Substitutions in a minibinder against a DUF4178 domain-containing protein

The target was a DUF4178 domain-containing protein, or possibly a single domain of it.

Target sequence: MSFFDDVPVPDRPRQPENVPPAWSGPPPDELPEVVSVGQFLKRSGQMVMAVKSVEVFSTGCWINLVWSVRRAKETDREWSLLTGRSFDHPHRANAYPDDGGLRIGVAFADGRKTTTTQLHPGMFDGTEPVAGPVLLRSGGGGGSSSDSHAVSNSTLWLWPLPAEGDIRVVVQWDDLGMAEQSVVIEGGLLAEAAGKVQKYWVS

Starting binder sequence: SPKAEAFKELKELVKEVAKNPSVEGMKKVIDFMVKNIKSEATVRVLVDNLIQNYMPSSDRDEIKEYLERALEERR

Co-folded model of the target and the binder:
Amino acid sequence: MSFFDDVPVPDRPRQPENVPPAWSGPPPDELPEVVSVGQFLKRSGQMVMAVKSVEVFSTGCWINLVWSVRRAKETDREWSLLTGRSFDHPHRANAYPDDGGLRIGVAFADGRKTTTTQLHPGMFDGTEPVAGPVLLRSGGGGGSSSDSHAVSNSTLWLWPLPAEGDIRVVVQWDDLGMAEQSVVIEGGLLAEAAGKVQKYWVS
Amino acid sequence: SPKAEAFKELKELVKEVAKNPSVEGMKKVIDFMVKNIKSEATVRVLVDNLIQNYMPSSDRDEIKEYLERALEERR
């Protein structure tokens, strides 16, 4: 008799299977290869932002972006305003596209580029292929704060994984005083990691 | 072309959300997407991306609940 034999199991209706498009996220049966990046887009006395890591799949990758602000001489009110801005709460009525909020893009070595806000017609019309590149912010990103610092992150799906060449992650955040900055993730690291991806199921 | 006009209308709805973020604006985007995009997976991914780019965290659960109801009603 197992420990859990007496635990009630609620009856649940079956959900329809829903296969997401390849551009929208990782293959569901792959264990990715994780690559440490650890490169700063900004590193100042009160603000840091970095590309922490990349999780590489056969078709694309997750890019993990992290940032933090720390308190110096701010009053409680000034600190509350700074932490609010640092959580990248959304663009407001005053500015589209250049509203001073967090802007994120990627450029490939072949000159192709995209941003998290670019709309792709093929995504709307399922009868046309999506050529890429595609860059999507995914749910689950978050942040926390204290009286002394605030931390946040964003997780970005990049598709397709480039066959060759470097990728450049580009960020601008005028509300936090961050002019356009970029870091380069070497294509050789991505290609090597793609070769180490493992399938969950052997057959 | 009806597809080109539908995509243009989607862009205008998204532009309004970007300019004036609101739950009501996102509901209009969701209604339009659910009407025009067959794949539920596609709609979910696009809505999640818009939420992450434009919406405060306090509104996100309400928007996700609305999305799931709209998808269920379409079935």

All structures and outcomes here reflect a computed view of the interface, and none was measured in a lab.

1. P21->L + N49->Y + Q52->R was predicted to be very damaging relative to the reference (the best design so far, initially the starting binder). Binder N49 had hydrogen-bonded to the backbone of target T116 and R137. Tyrosine reached the target backbone from T116 to Q118 but let go of R137, while arginine at binder position 52 touched only S138 of the target's R137 to G139 strand. L21 still met target H91. A looser hold on the strand may explain the result.

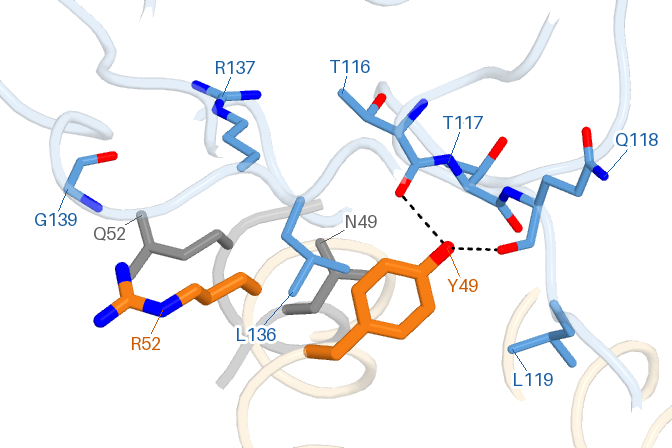
N49->Y + Q52->R near target T116 to L119, L136, R137 and G139, with old side chains in gray, new ones in orange and target residues in blue. These views use one predicted model apiece and draw its polar contacts as dashes; some don't hold up in repeat predictions, and the text doesn't count them.

2. K11->M + N36->E + N53->L gave a poorer predicted binder. M11 and E36 kept the existing contacts with target L119 and F124, respectively. Binder N53 had hydrogen-bonded to both the backbone and side chain of target T116. Leucine lay against target H91, T116 and T117, but its side chain cannot form those bonds, which is a plausible source of the loss.

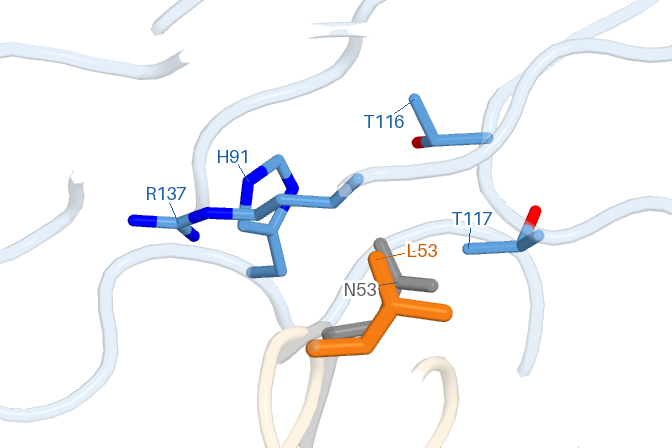
N53->L with target H91, T116, T117 and R137.

3. With K3->Y + F7->Y + N53->Q, predicted binding was greatly reduced. In the reference, binder K3 formed a salt bridge with target D125, F7 nestled among target L119, H120, P121 and F124, and N53 bonded to target T116. The mutant could not be placed reliably on the target, so the effects of the lost charge, the added hydroxyl and the longer amide could not be separated.

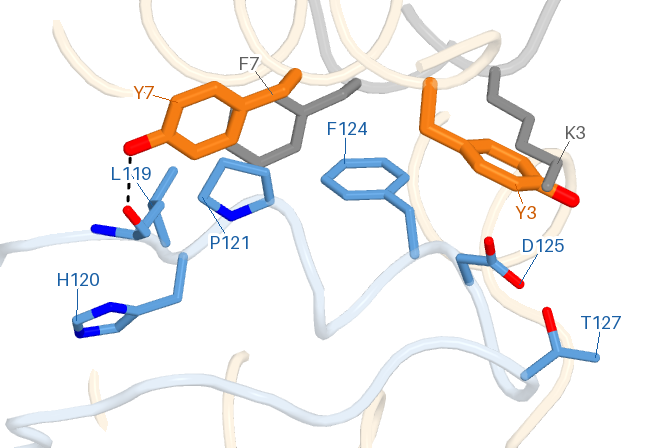
F7->Y + K3->Y with target L119 to P121, F124, D125 and T127.

4. S57->R was predicted to be advantageous. The serine, in the binder's fourth helix, had only grazed target H89, whereas arginine reached target F87 and G142. Its long chain and flat guanidinium group suit an aromatic ring and the exposed backbone of a glycine, so the gain probably came from added packing. This mutant became the reference.

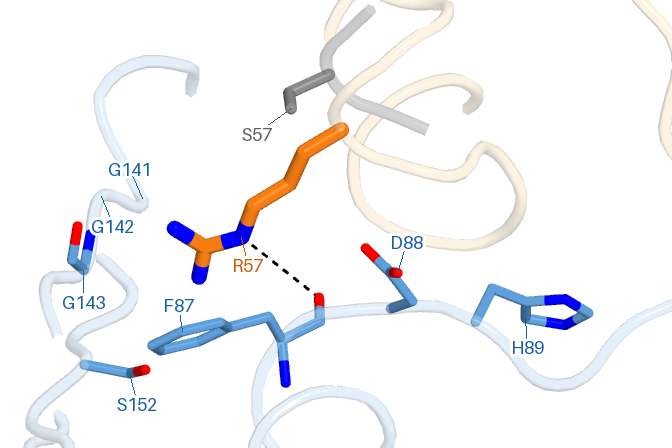
S57->R with target F87 to H89 and G141 to G143.

5. F7->D + T42->F + N53->R was a far poorer predicted binder, and no dependable bound arrangement emerged. Aspartate put a charge where binder F7 had covered the largely nonpolar target L119 to P121 segment. The other substitutions brought bulky side chains to positions that had fitted against target W23 and T116, respectively. Any of these could have disrupted the interface.

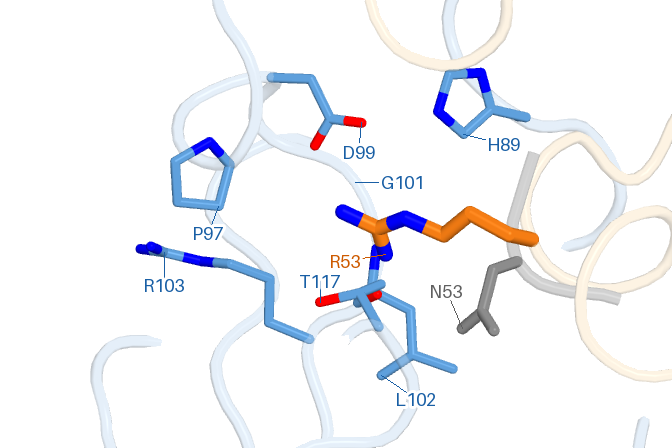
N53->R, with the mutant laid onto the earlier design's pose, near target H89, P97, D99 and T117.

6. L10->K + Q52->S + N53->R was predicted to be severely harmful. Binder L10 had rested on target F124, Q52 had followed the target strand from R137 to G139, and N53 had bonded to target T116. The mutant's position was too uncertain to assign new contacts. Placing charges at a hydrophobic contact and at a compact hydrogen-bonding site may both have been costly.

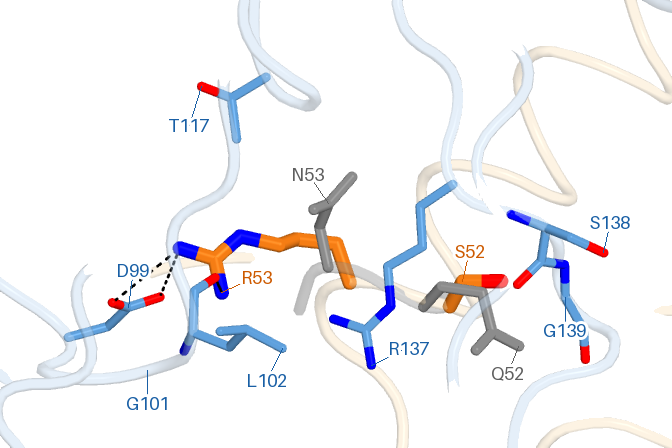
N53->R + Q52->S with target D99, T117 and R137 to G139.

7. Predicted binding was reduced by F32->Y + I37->F + R57->K. Both new aromatic residues kept contact with target F124, and F37 also reached target M123. Lysine, however, gave up the arginine's packing against target F87 and G142 and merely brushed G143. This suggests that positive charge alone was not enough at binder position 57, although the larger side chains at 32 and 37 may have contributed.

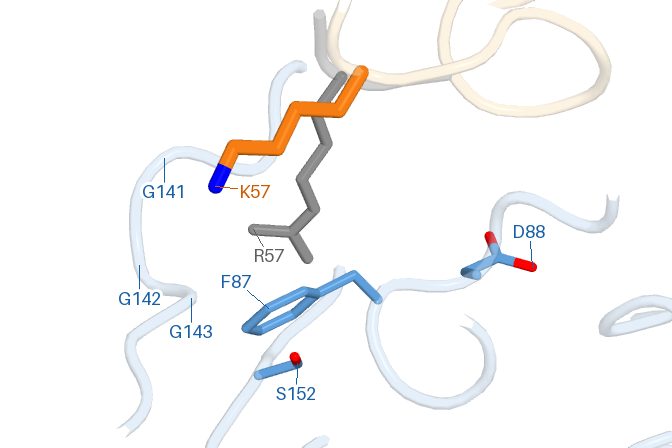
R57->K with target F87, D88 and G141 to G143.

8. N36->Q + S39->Q + Q52->T + M55->Q was predicted to be damaging. Binder position 36 lost most of its contact with target F124, and the glutamines at 39 and 55 only skimmed the target. T52 stayed on the target strand, with a hydrogen bond to the G139 backbone in place of the earlier bond to R137. These modest shifts did not single out a cause.

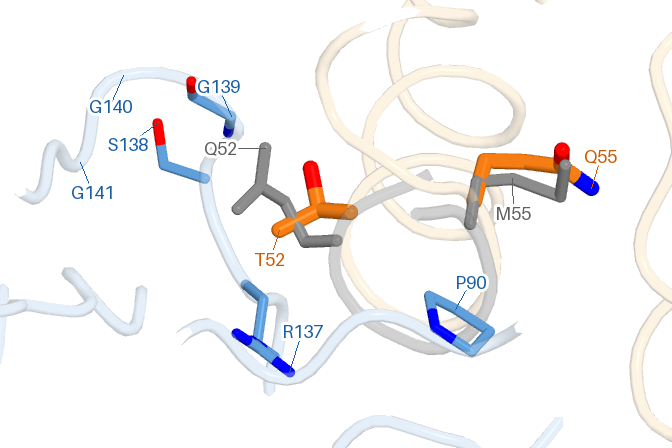
Q52->T + M55->Q with target P90 and R137 to G141.

9. A18->S + N20->Q + L46->F + M55->I made a poorer predicted binder. L46, in the binder's third helix, had spanned target W23 and M123. Phenylalanine kept target M123 but exchanged W23 for L119, perhaps because the rigid ring fitted the site less well. Binder S18 also lost the alanine's contact with target Y96, while Q20 and I55 found no lasting partners.

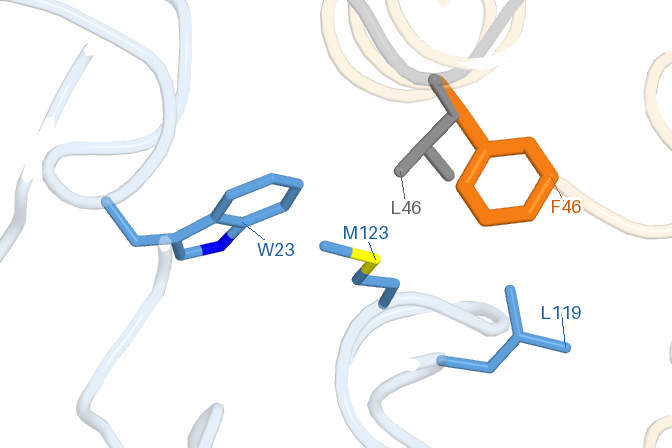
L46->F with target W23, L119 and M123.

10. K3->L + K11->R + N49->Q + Q52->L was predicted to be tolerated, and the reference was retained. Binder K3 made only glancing contacts in this reference, so leucine had little to lose, and R11 leaned on target L119 as lysine had. Q49 kept a bond to the target R137 backbone, and L52 still covered target R137 and G139. A new hydrogen bond from binder N53 to target R137 may have offset the bonds lost nearby.

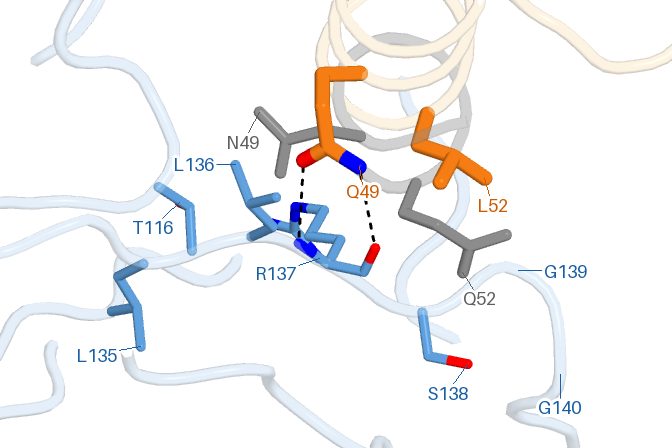
Q52->L + N49->Q with target T116 and L135 to G140.

11. For F7->N + N53->R + R57->E, predicted binding was sharply reduced, with no trustworthy placement of the binder. The substitutions removed the ring that lay on target L119 to P121, the amide that bonded to target T116, and the arginine that reached target F87. Disturbing these separate anchors together was probably more than the remaining interface could absorb.

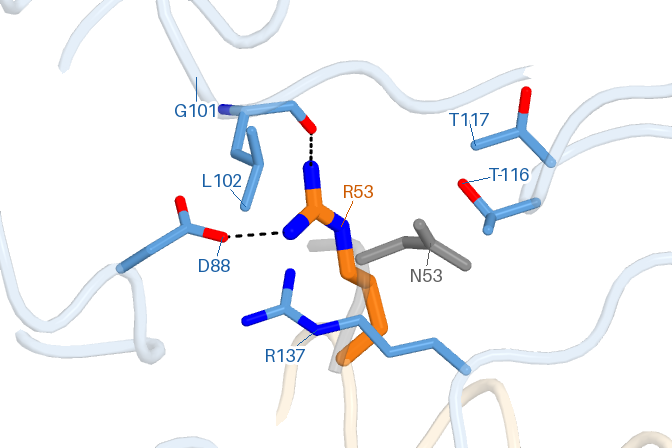
N53->R with target D88, G101, L102, T116, T117 and R137.

12. N49->Q alone left predicted binding essentially unchanged and was not carried forward. The longer amide kept the contact with target L136 and the bond to the R137 backbone, but dropped the bond to T116. Binder N53 gained a bond to target R137, while binder D48 lost its hold on target S138 and G139. The polar network seemed able to rearrange around either amide.

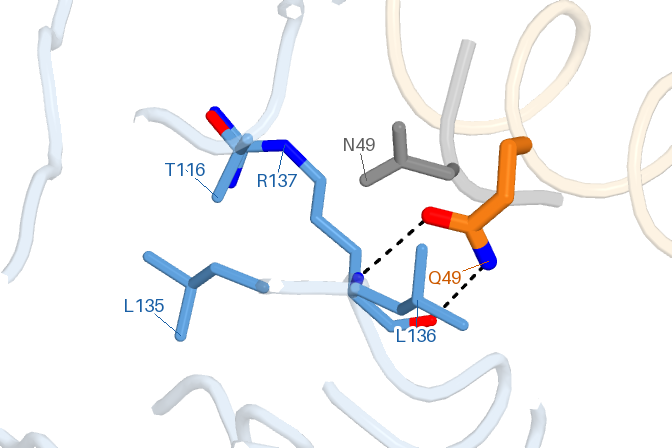
N49->Q with target T116, L135, L136 and R137.

13. K11->E + A18->R + K38->R + N49->Q was predicted to be harmless, without displacing the reference. Q49 made the same contacts as before. Binder E11 largely withdrew from target L119, and position 38 remained without a steady partner. R18 lost the alanine's contact with target Y96, which binder K19 took up. These parts of the first helix therefore appeared fairly permissive.

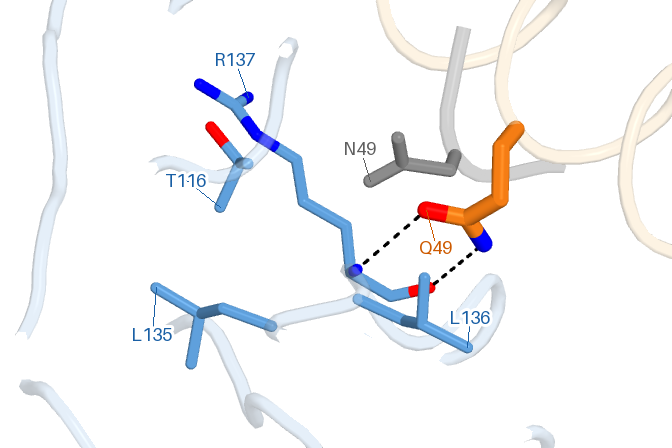
N49->Q beside target T116 and L135 to R137.

14. Q52->E + N53->P + R57->V + R60->Q produced a much poorer predicted binder, which sat differently on the target. Binder E52 left the target's R137 to G139 strand, V57 lost target F87 and G142, and Q60 made no lasting contact. P53 lost the bonds to target T116 and only grazed H89 and H91. Proline lacks both the side-chain amide and a backbone NH, so it may also have distorted the binder's third helix.

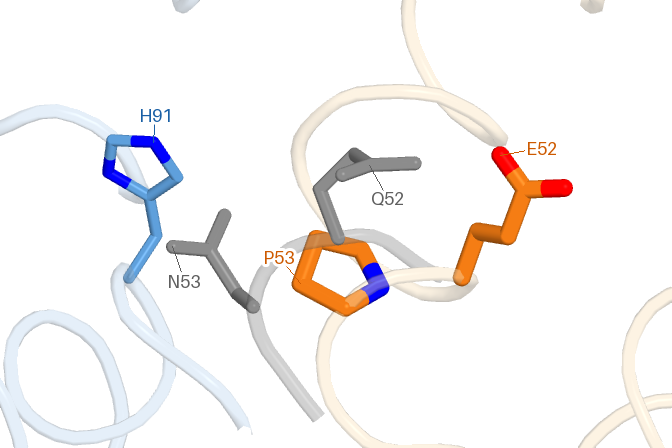
N53->P + Q52->E near target H91, with the old binder laid onto the new pose.

15. K3->Y + F7->N + R60->Y was predicted to be highly damaging. Binder Y3 settled against target D125, and Y60 found no stable contact. N7 touched target F124 but no longer covered L119, H120 and P121, and binder V14 also lost target L119. Because binder N53 was unaltered here, the result suggests that F7 mattered in its own right, though it was not changed alone.

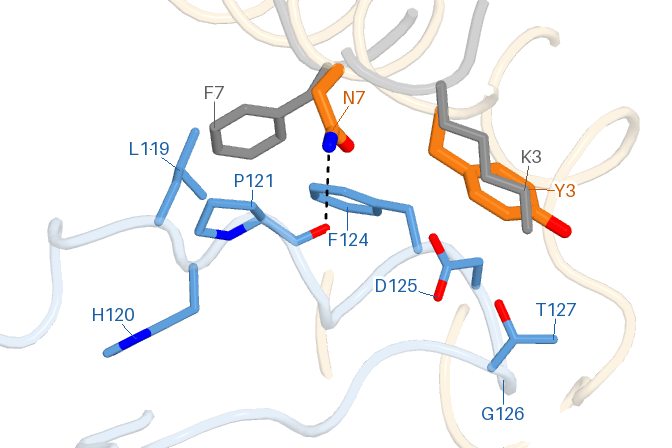
F7->N + K3->Y with target L119 to P121 and F124 to T127.

16. Predicted binding was about the same with A6->V, and the reference stayed in place. The binder's alanine had touched target F124, whereas valine, despite its size, held no steady contact. Binder A18 also parted from target Y96. Neither contact seemed essential, perhaps because other binder residues still surrounded target F124 and the Y96 contact was peripheral.

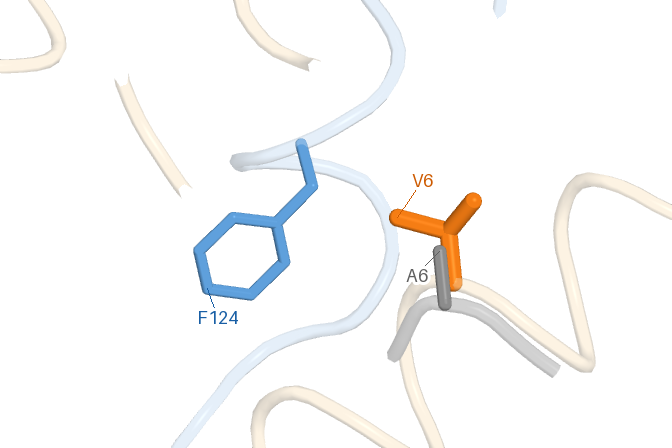
A6->V with target F124.

17. M33->L + V45->T + D48->E gave a better predicted binder and became the reference. Binder position 33 had no steady target contact before or after, and T45 rested on target S24 as valine had. E48 kept target S138 but lost the aspartate's bond to the G139 backbone, and binder Q52 packed less on that strand. The contacts did not explain the gain, and no single substitution could be credited.

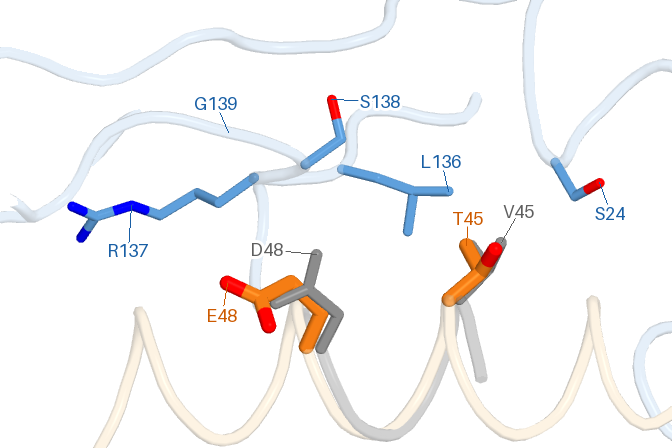
D48->E + V45->T with target S24 and L136 to G139.

18. F32->L + S39->V + S58->Y + D59->L was predicted to be helpful and was carried forward. Where serine had lacked a steady partner, binder V39 packed against target N18 and P20, a reasonable match of a small nonpolar side chain to a proline ring. L32 eased away from target F124, while binder N36 gained a backbone-to-backbone bond with target D125. Binder I37 and T42 picked up target M123 and P21, respectively. Y58 and L59 did not engage the target. Closer fitting around the binder's loop may have outweighed the lost salt bridge from binder D59 to target R92.

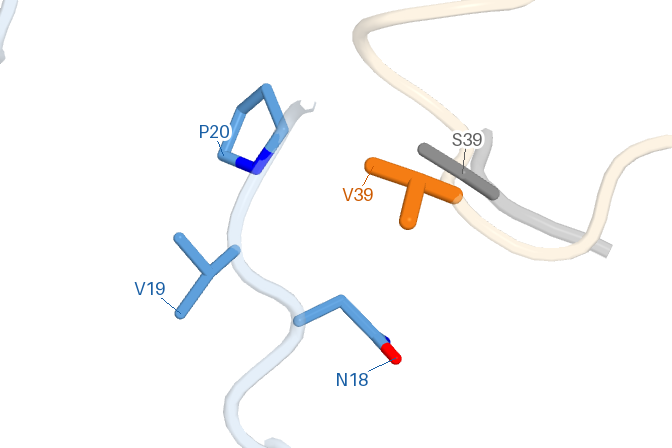
S39->V with target N18, V19 and P20.

Mutant 18 was the best design overall and a far better predicted binder than the start, with a confidently modelled interface. It combined S57->R, then M33->L + V45->T + D48->E, then F32->L + S39->V + S58->Y + D59->L.

Final binder sequence: SPKAEAFKELKELVKEVAKNPSVEGMKKVIDLLVKNIKVEATVRTLVENLIQNYMPRYLRDEIKEYLERALEERR

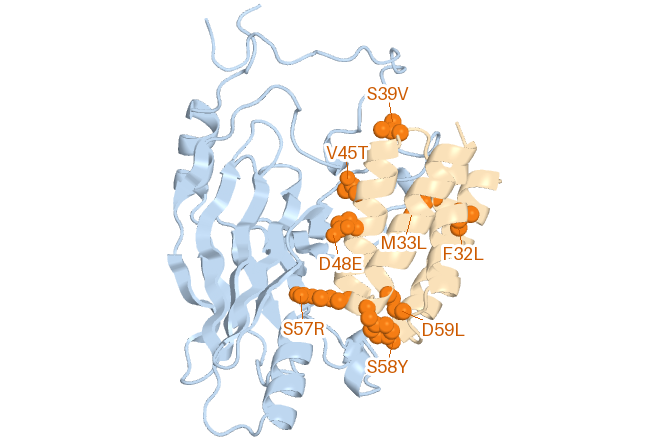
The whole final complex, with the target in pale blue, the binder in pale orange and side chains that differ from the start as orange spheres.

The predictions favored a binder that covered the target's L119 to F124 patch with nonpolar side chains. Binder F7 was central there, supported by L10, V14 and I37, with L46 bridging target M123 and W23. Beside that patch, the exposed backbone of target T116 and the R137 to G139 strand suited neutral hydrogen-bonding groups. Asparagine was favored at binder position 53, either asparagine or glutamine served at 49, and glutamine was retained at 52, although leucine was tolerated there in one combination.

At the edges, the predictions favored arginine at binder position 57, against target F87 and G142, which was the only gain traced to a single substitution. Valine at binder position 39, against target N18 and P20, belonged to a favorable combination. Binder positions 3, 6, 11, 18 and 38 accepted at least some change.

The predictions argued most consistently against replacing binder F7 or N53. Every mutant with tyrosine, aspartate or asparagine at 7, or with leucine, glutamine, arginine or proline at 53, was a poorer predicted binder, though each carried other substitutions too. On thinner evidence, also from combinations, they disfavored aromatic rings at binder positions 46 and 49 and the replacement of R57, even by lysine.